Student: The target is a bacterial RelE/StbE family addiction module toxin.

Target sequence: MVYQIVILSKAFHSLESLDKLTAKRILDKLSWLSQNFDNITHSPLKDAFSGTYKLRVGEWRVIYSFDVDKRVITVHLIGHRRDIYKLH

Starting minibinder sequence: MSEKEKEIEKELNKLFKDALKEVEKLMKERKEGGDKDTKKKLKLTYLLLLILGMKRKLKKGVKEGRDVKEIAKELKDDFKEFKEVLKEVRQ

Predicted starting complex, target first:
């Protein structure tokens, strides 16, 4: 089951600020997430990030949500593990 | 900045505009054809990021007074990668 990927403006601007090799690794991992969505255990976040999940790509984190009925993954934030949870 | 440097900057900006139009066209064609290949969509997103990165490098370099010919040489590898990834999208 392949999910569509929607990257919100803030996450896209974070990708734009990264070196191109890191951005490519993150995009490749998002492709993997889309293709394997039904077969993985998603890592939920709590508190201020409740209703979203994390994807690890090296030292980087992708915060996403999803809609099972529409088969859409929404990427909200991308950032370094040291910084990503400070945004809230 | 010399007249030749202004011409190089104008040519680079035209290349960015043309590359952006090509990426936007491919994004539209995929949607209209009902193509659900998320992998190709994410490669198109990467192509967009390459274009925006090159535009930012040119703008920053010009603002800092750098030689536009040197900036253009630095962008050559980015254009080469853009062309290679574009070929992958079209396969």
């Amino acid at each position: 089951m392949v999910y569509q990927i929607v990257i919100l403006s803030k996450a896209f601007h974070s990708l734009e600020s990264l070196d191109k090799l890191t951005a490519k690794r993150i995009l490749d991992k998002l492709s993997w997430l889309s293709q394997n969505f039904d077969n993985i255990t998603h890592s939920p976040l709590k508190d201020a990030f409740s209703g979203t999940y994390k994807l690890r790509v090296g030292e980087w984190r992708v915060i996403y949500s999803f809609d099972v009925d529409k088969r859409v993954i929404t990427v909200h934030l991308i950032g370094h593990r040291r910084d990503i949870y400070k945004l809230h | 900045m010399s007249e030749k440097e202004k011409e190089i900057e104008k040519e680079l900006n035209k290349l960015f505009k043309d590359a952006l139009k090509e990426v936007e066209k491919l994004m539209k064609e995929r949607k209209e054809g009902g193509d659900k290949d998320t992998k190709k969509k994410l490669k198109l997103t990467y192509l967009l990021l390459l274009i925006l990165g090159m535009k930012r490098k040119l703008k920053k370099g010009v603002k800092e007074g750098r030689d536009v010919k040197e900036i253009a040489k630095e962008l050559k590898d980015d254009f080469k990668e853009f062309k290679e990834v574009l070929k992958e999208v079209r396969q």

Tutor: Every structure and binding outcome here is a computed prediction, and none is measured.

Student: Is binding better after the binder change R56N, or not?

Tutor: It's predicted to be worse. Arg56, on the binder's second helix, forms a salt bridge with target Glu16 and a hydrogen bond to its backbone. Asparagine, shorter and neutral, keeps no lasting contact. The starting design remains the parent, the best design so far, on which the next variant is built.

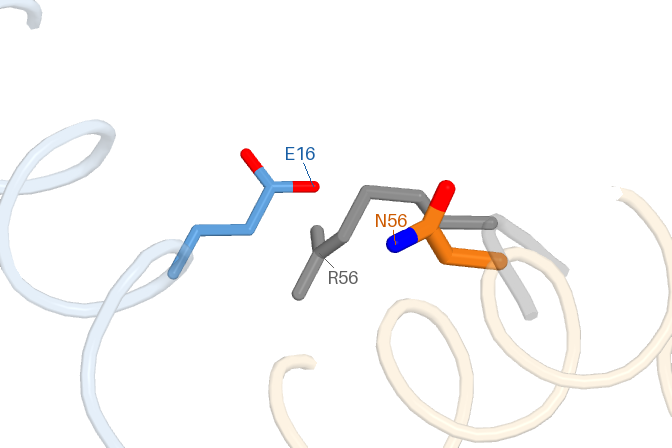
R56N beside target Glu16, with the old side chain gray, the new one orange and the target blue. Only one of the repeated predictions is pictured each time, with dashes for its possible hydrogen bonds; the text counts only contacts that most of the models share.

Student: Does the variant with T45F and L52N gain or lose affinity compared with the parent?

Tutor: It loses a great deal of predicted affinity. In the parent, Thr45 rests against target Phe12 and Leu27, and Leu52 against target Phe12 and Glu16. The variant cannot be placed reliably on the target. Phenylalanine may crowd the site, or asparagine may remove useful nonpolar surface.

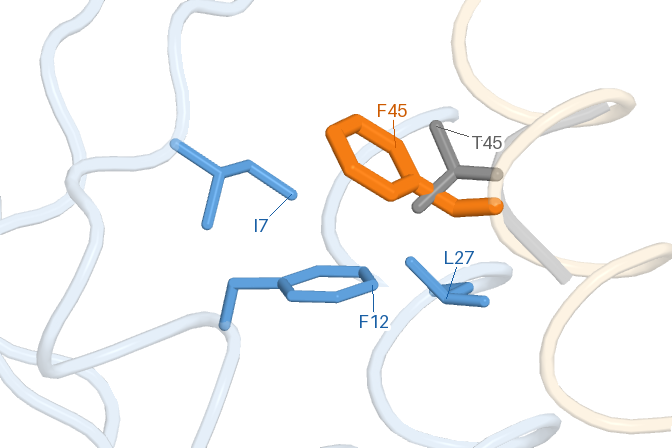
T45F with target Ile7, Phe12 and Leu27.

Student: Does binding get worse or better with K39E and R56K?

Tutor: Better, the prediction says, so both enter the parent. Binder Lys56 keeps the salt bridge to target Glu16 and lies against it, though the backbone hydrogen bond goes. Binder position 39 only grazes target Ser31 before and after, and loses a faint touch on target Gln35. These contacts don't clearly explain the gain.

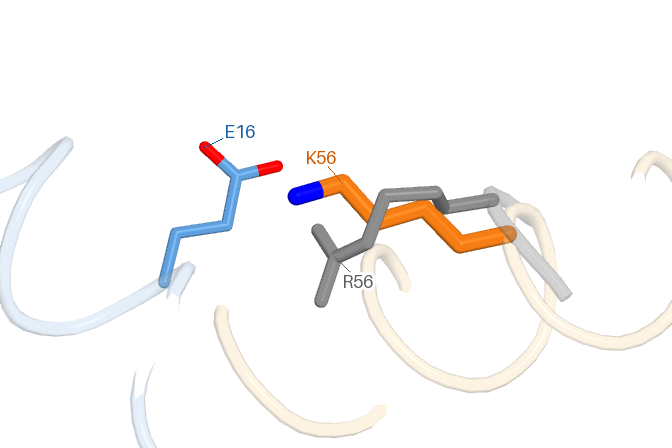
R56K with target Glu16.

Student: Can the variant with Y46R and L52I out-bind the parent?

Tutor: No, it is predicted to fall far short. Binder Arg46 meets target Lys24 and Leu27 as the tyrosine does, but brings a positive charge close to that lysine. Binder Ile52 retains the contacts with target Phe12 and Glu16. Repulsion is a plausible cause, although isoleucine's different shape could contribute.

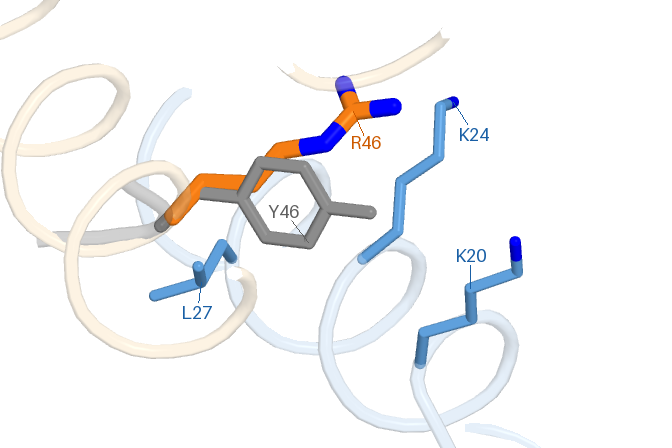
Y46R with target Lys20, Lys24 and Leu27.

Student: Is the variant with L48P and L50T better, worse or the same as the parent?

Tutor: Far worse in the prediction, with no dependable bound arrangement. The parent's Leu48 leans on target Phe12, while its Leu50 just brushes target Lys20. Proline lacks the backbone hydrogen that a helix needs, so it may distort the binder's second helix, which carries most of the interface. Threonine also suits helices less well than leucine.

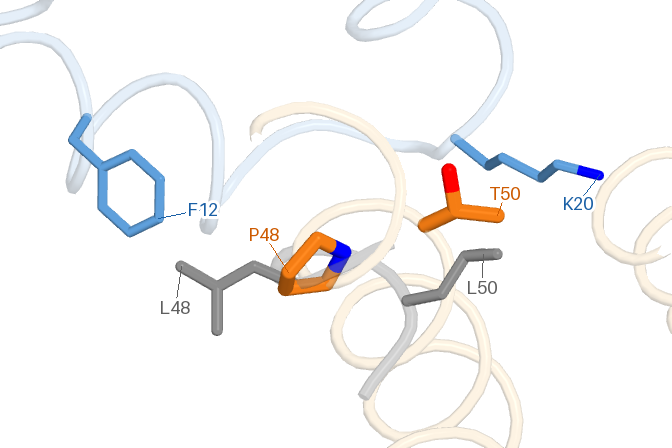
L48P and L50T with target Phe12 and Lys20.

Student: True or false: L49V makes this a weaker binder.

Tutor: True, it is modelled as weaker. From the second helix, binder Leu49 reaches target Phe12, Leu15 and Glu16. Valine keeps only Leu15, probably because it is too short to span the patch. A new contact between binder Tyr46 and target Lys20 apparently doesn't compensate.

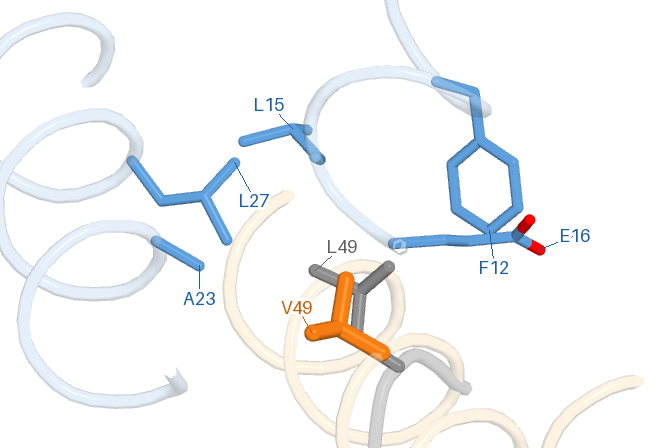
L49V with target Phe12, Leu15, Glu16, Ala23 and Leu27.

Student: Is binding better after Y46N and L50I, or not?

Tutor: It's predicted to be much worse, and the binder's placement becomes uncertain. The parent's Tyr46 covers target Lys24 and Leu27, a surface that small, polar asparagine would probably cover poorly. Binder Leu50 hardly meets target Lys20, which makes position 46 the likelier cause, but the pair doesn't isolate it.

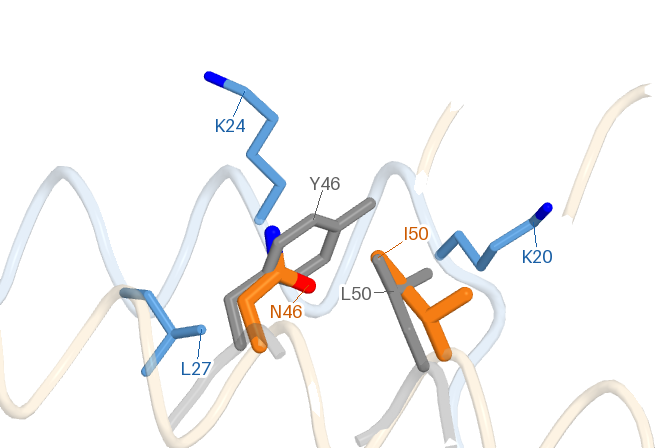
Y46N and L50I with target Lys20, Lys24 and Leu27.

Student: Does the L42E variant gain or lose affinity?

Tutor: It loses heavily in predicted affinity, and no convincing complex emerges. Leu42, on the binder's second helix, nestles against target Ile5, Leu30 and Ser31. Glutamate would put a charge into this largely nonpolar site, probably shedding water without finding a partner to repay the cost.

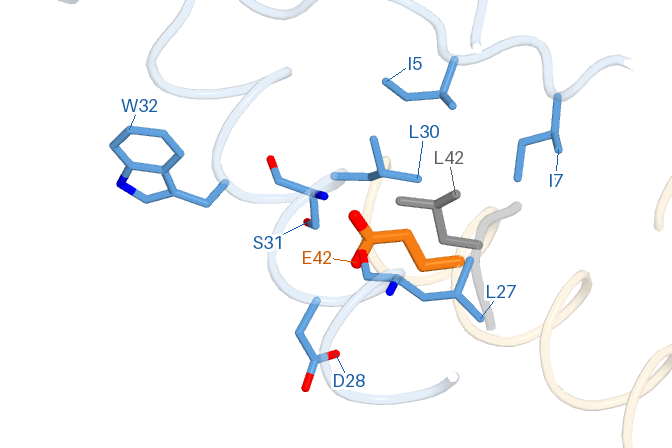
L42E laid onto the parent's pose, with target residues including Ile5, Leu30 and Ser31.

Student: Does binding get worse or better with K41T and L49A?

Tutor: Much worse, by prediction, with no reliable placement. The parent's Lys41 hydrogen-bonds to the backbone of target Ile5, and its Leu49 spans target Phe12, Leu15 and Glu16. Alanine trims position 49 even further than valine, which fits a need for reach there, though K41T may share the blame.

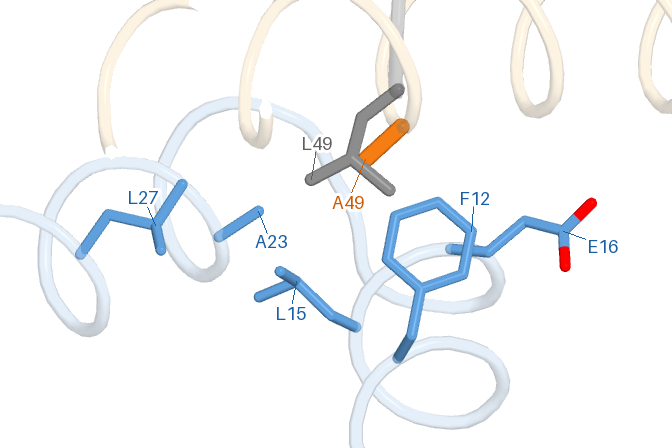
L49A with target Phe12, Leu15, Glu16, Ala23 and Leu27.

Student: Can the Y46F variant out-bind the parent?

Tutor: Yes, it is predicted to, and it becomes the parent. Binder Phe46 lies against target Lys24 and Leu27, just as tyrosine does, so the contacts alone don't explain the gain. Only the hydroxyl is removed. Perhaps a wholly nonpolar ring better suits the leucine and the hydrocarbon stem of the lysine.

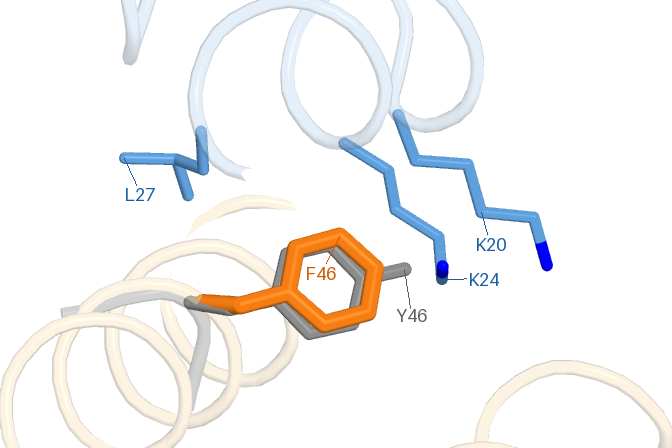
Y46F with target Lys20, Lys24 and Leu27.

Student: Is the variant with K41F and T45I better, worse or the same?

Tutor: Better in the prediction, and both changes are kept. Binder Phe41 trades the lysine's backbone hydrogen bond to target Ile5 for packing against target Ile5 and Ile7. One helical turn along, binder Ile45 keeps threonine's contacts with target Phe12 and Leu27 and adds Ile7. Fuller cover of this hydrophobic patch probably helps, though neither change can take sole credit.

Elsewhere, binder Glu39 gains a hydrogen bond to target Ser31, binder Phe46 reaches target Lys20, and binder Lys56 hydrogen-bonds to the backbone of target Glu16.

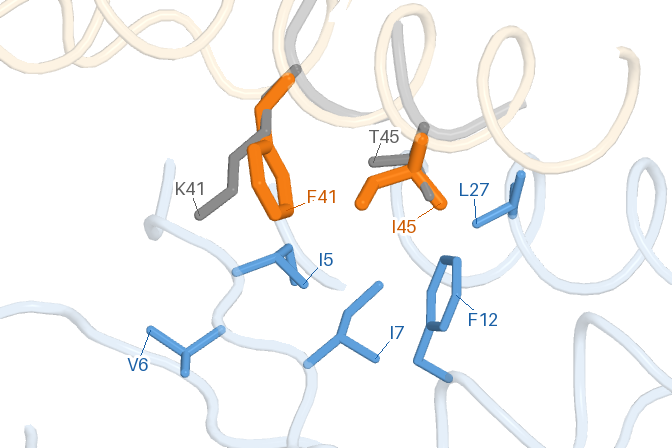
K41F and T45I with target Ile5, Val6, Ile7, Phe12 and Leu27.

Student: True or false: T38F weakens binding.

Tutor: True, predicted binding becomes far weaker. Thr38, near the start of the binder's second helix, hydrogen-bonds to the backbone of target Tyr3 and touches target Ile5. With phenylalanine there is no trustworthy bound structure. The ring has no hydroxyl to offer and may be too bulky so near the target's backbone.

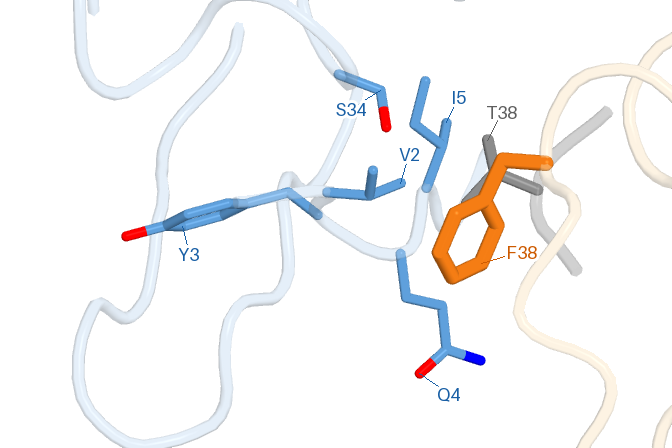
T38F with target Val2, Tyr3, Gln4, Ile5 and Ser34.

Student: Is binding better after K36S and L48M, or not?

Tutor: Not better; it's predicted to be about unchanged, so the parent stays. Binder position 36, in a loop, touches target Gln4 as either lysine or serine. Binder Met48 rests on target Phe12 as leucine does, suggesting that a flexible nonpolar side chain of similar size is tolerated.

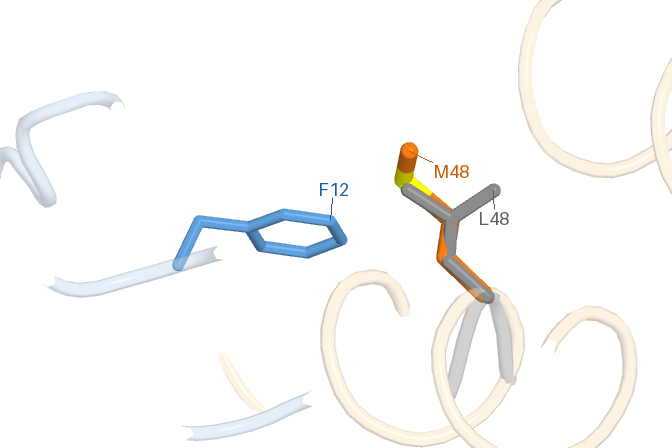
L48M with target Phe12.

Student: Does the variant with T38S and I45L gain or lose affinity?

Tutor: It loses predicted affinity. Binder Ser38 keeps the hydrogen bond to target Tyr3 and adds one to target Ser34, but, lacking threonine's methyl, no longer touches target Ile5. Binder Leu45 holds target Ile7 and Phe12 but lets go of Leu27. The links from binder Glu39 to target Ser31 and from binder Phe46 to target Lys20 also vanish. Looser packing seems to outweigh the new bond.

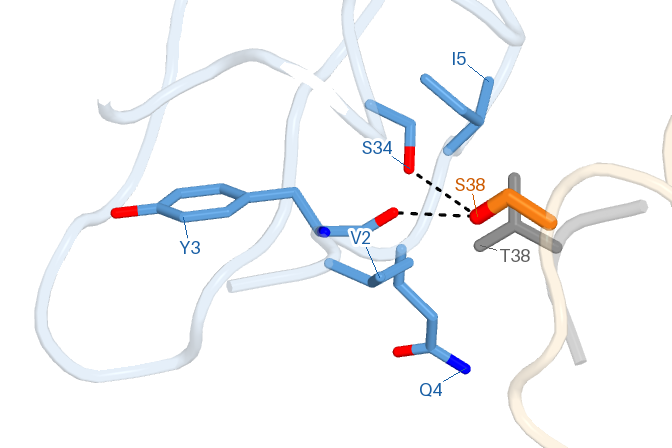
T38S with target Val2, Tyr3, Gln4, Ile5 and Ser34.

Student: Does binding get worse or better with L48E and L52Y?

Tutor: It's expected to get worse. Both new side chains still meet target Phe12, and binder Tyr52 still meets target Glu16, but binder Lys56 loses its packing and salt bridge with that glutamate. The larger tyrosine may displace the lysine, and a charge at position 48 may be a poor neighbor for the target's ring.

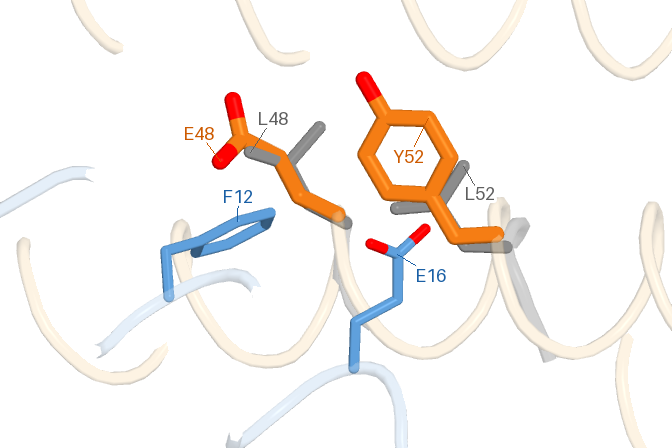
L48E and L52Y with target Phe12 and Glu16.

Student: Can the variant with K36L and L49V out-bind the parent?

Tutor: No, its computed binding falls short. Binder Leu36 preserves the loop's contact with target Gln4, but binder Val49 again keeps target Leu15 while losing Phe12 and Glu16. Binder Lys56 also parts from target Glu16. Since L49V alone sets back an earlier parent, it is the likelier cause.

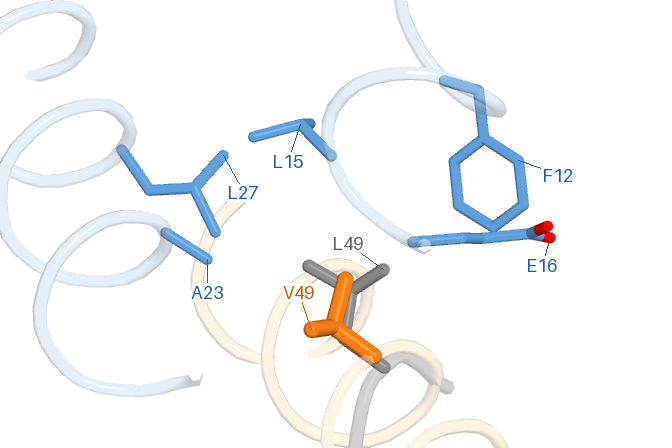
L49V with target Phe12, Leu15, Glu16, Ala23 and Leu27.

Student: Is the variant with binder changes L15S and E81D better, worse or the same?

Tutor: Better, as modelled, and both carry forward. Position 15, on the binder's first helix, has no lasting target contact either way. On the third helix, Asp81 keeps glutamate's salt bridge to target Lys20 without its packing, and binder Asp77 now pairs with that lysine too. Binder Lys56 loses its backbone hydrogen bond to target Glu16. A better arrangement of acids around the target's Lys20 may explain the gain, but an indirect effect of L15S is also possible.

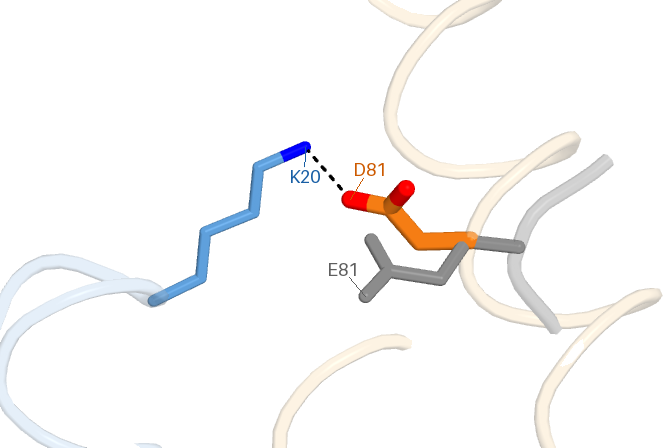
E81D with target Lys20.

Student: True or false: L48W with K56Y makes a weaker binder.

Tutor: True, it is predicted to be much weaker. Binder Trp48 still touches target Phe12, but binder Tyr56 loses the salt bridge to target Glu16 and makes no steady contact. Other pairings also break: binder Ile45 with target Ile7, binder Leu52 with target Phe12, and binder Asp77 with target Lys20. The lost charge echoes R56N, and tryptophan's bulk may push neighboring contacts apart.

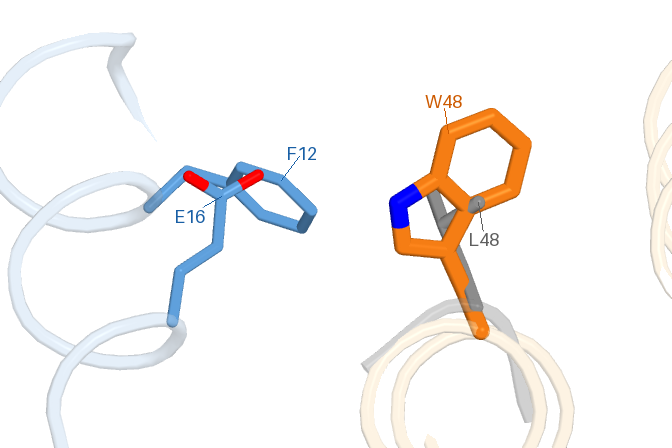
L48W with target Phe12 and Glu16.

Student: Which design is best overall?

Tutor: The one carrying L15S, K39E, K41F, T45I, Y46F, R56K and E81D. It is predicted to bind far better than the start, with a confidently modelled interface.

Final sequence: MSEKEKEIEKELNKSFKDALKEVEKLMKERKEGGDKDTEKFLKLIFLLLLILGMKKKLKKGVKEGRDVKEIAKELKDDFKDFKEVLKEVRQ

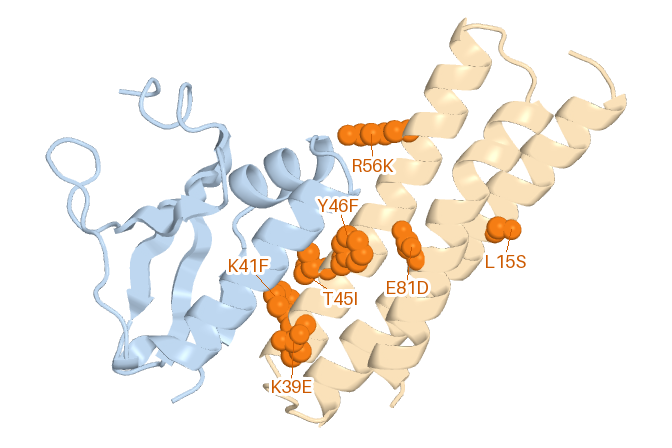
The final complex, with the target pale blue, the binder pale orange and side chains that differ from the start as orange spheres.

Student: What does this target want from a binder?

Tutor: The predictions favor a helix with a closely fitted nonpolar face. On the binder, Phe41 and Leu42 cover target Ile5, with Leu42 extending to target Leu30 and Ser31. Binder Ile45 spans target Ile7, Phe12 and Leu27, and binder Phe46 lies over target Lys20, Lys24 and Leu27. Binder leucines 48, 49 and 52 surround target Phe12. Position 49 appears to need leucine's reach, while 48 also accepts methionine.

Around that face, they favor a small threonine at binder position 38, bonding to the backbone of target Tyr3, and a positive side chain at 56 for target Glu16. Binder Glu39 offers a hydrogen bond to target Ser31, and binder Asp77, Asp78 and Asp81 complement target Lys20.

Single changes argue against glutamate at binder position 42, a bulky ring at 38, a shorter side chain at 49 and a short neutral one at 56. With less certainty, because the changes come in pairs, the predictions also disfavor a positive or small polar residue at 46, proline in the binding helix, and large rings or polar replacements at 45, 48 and 52.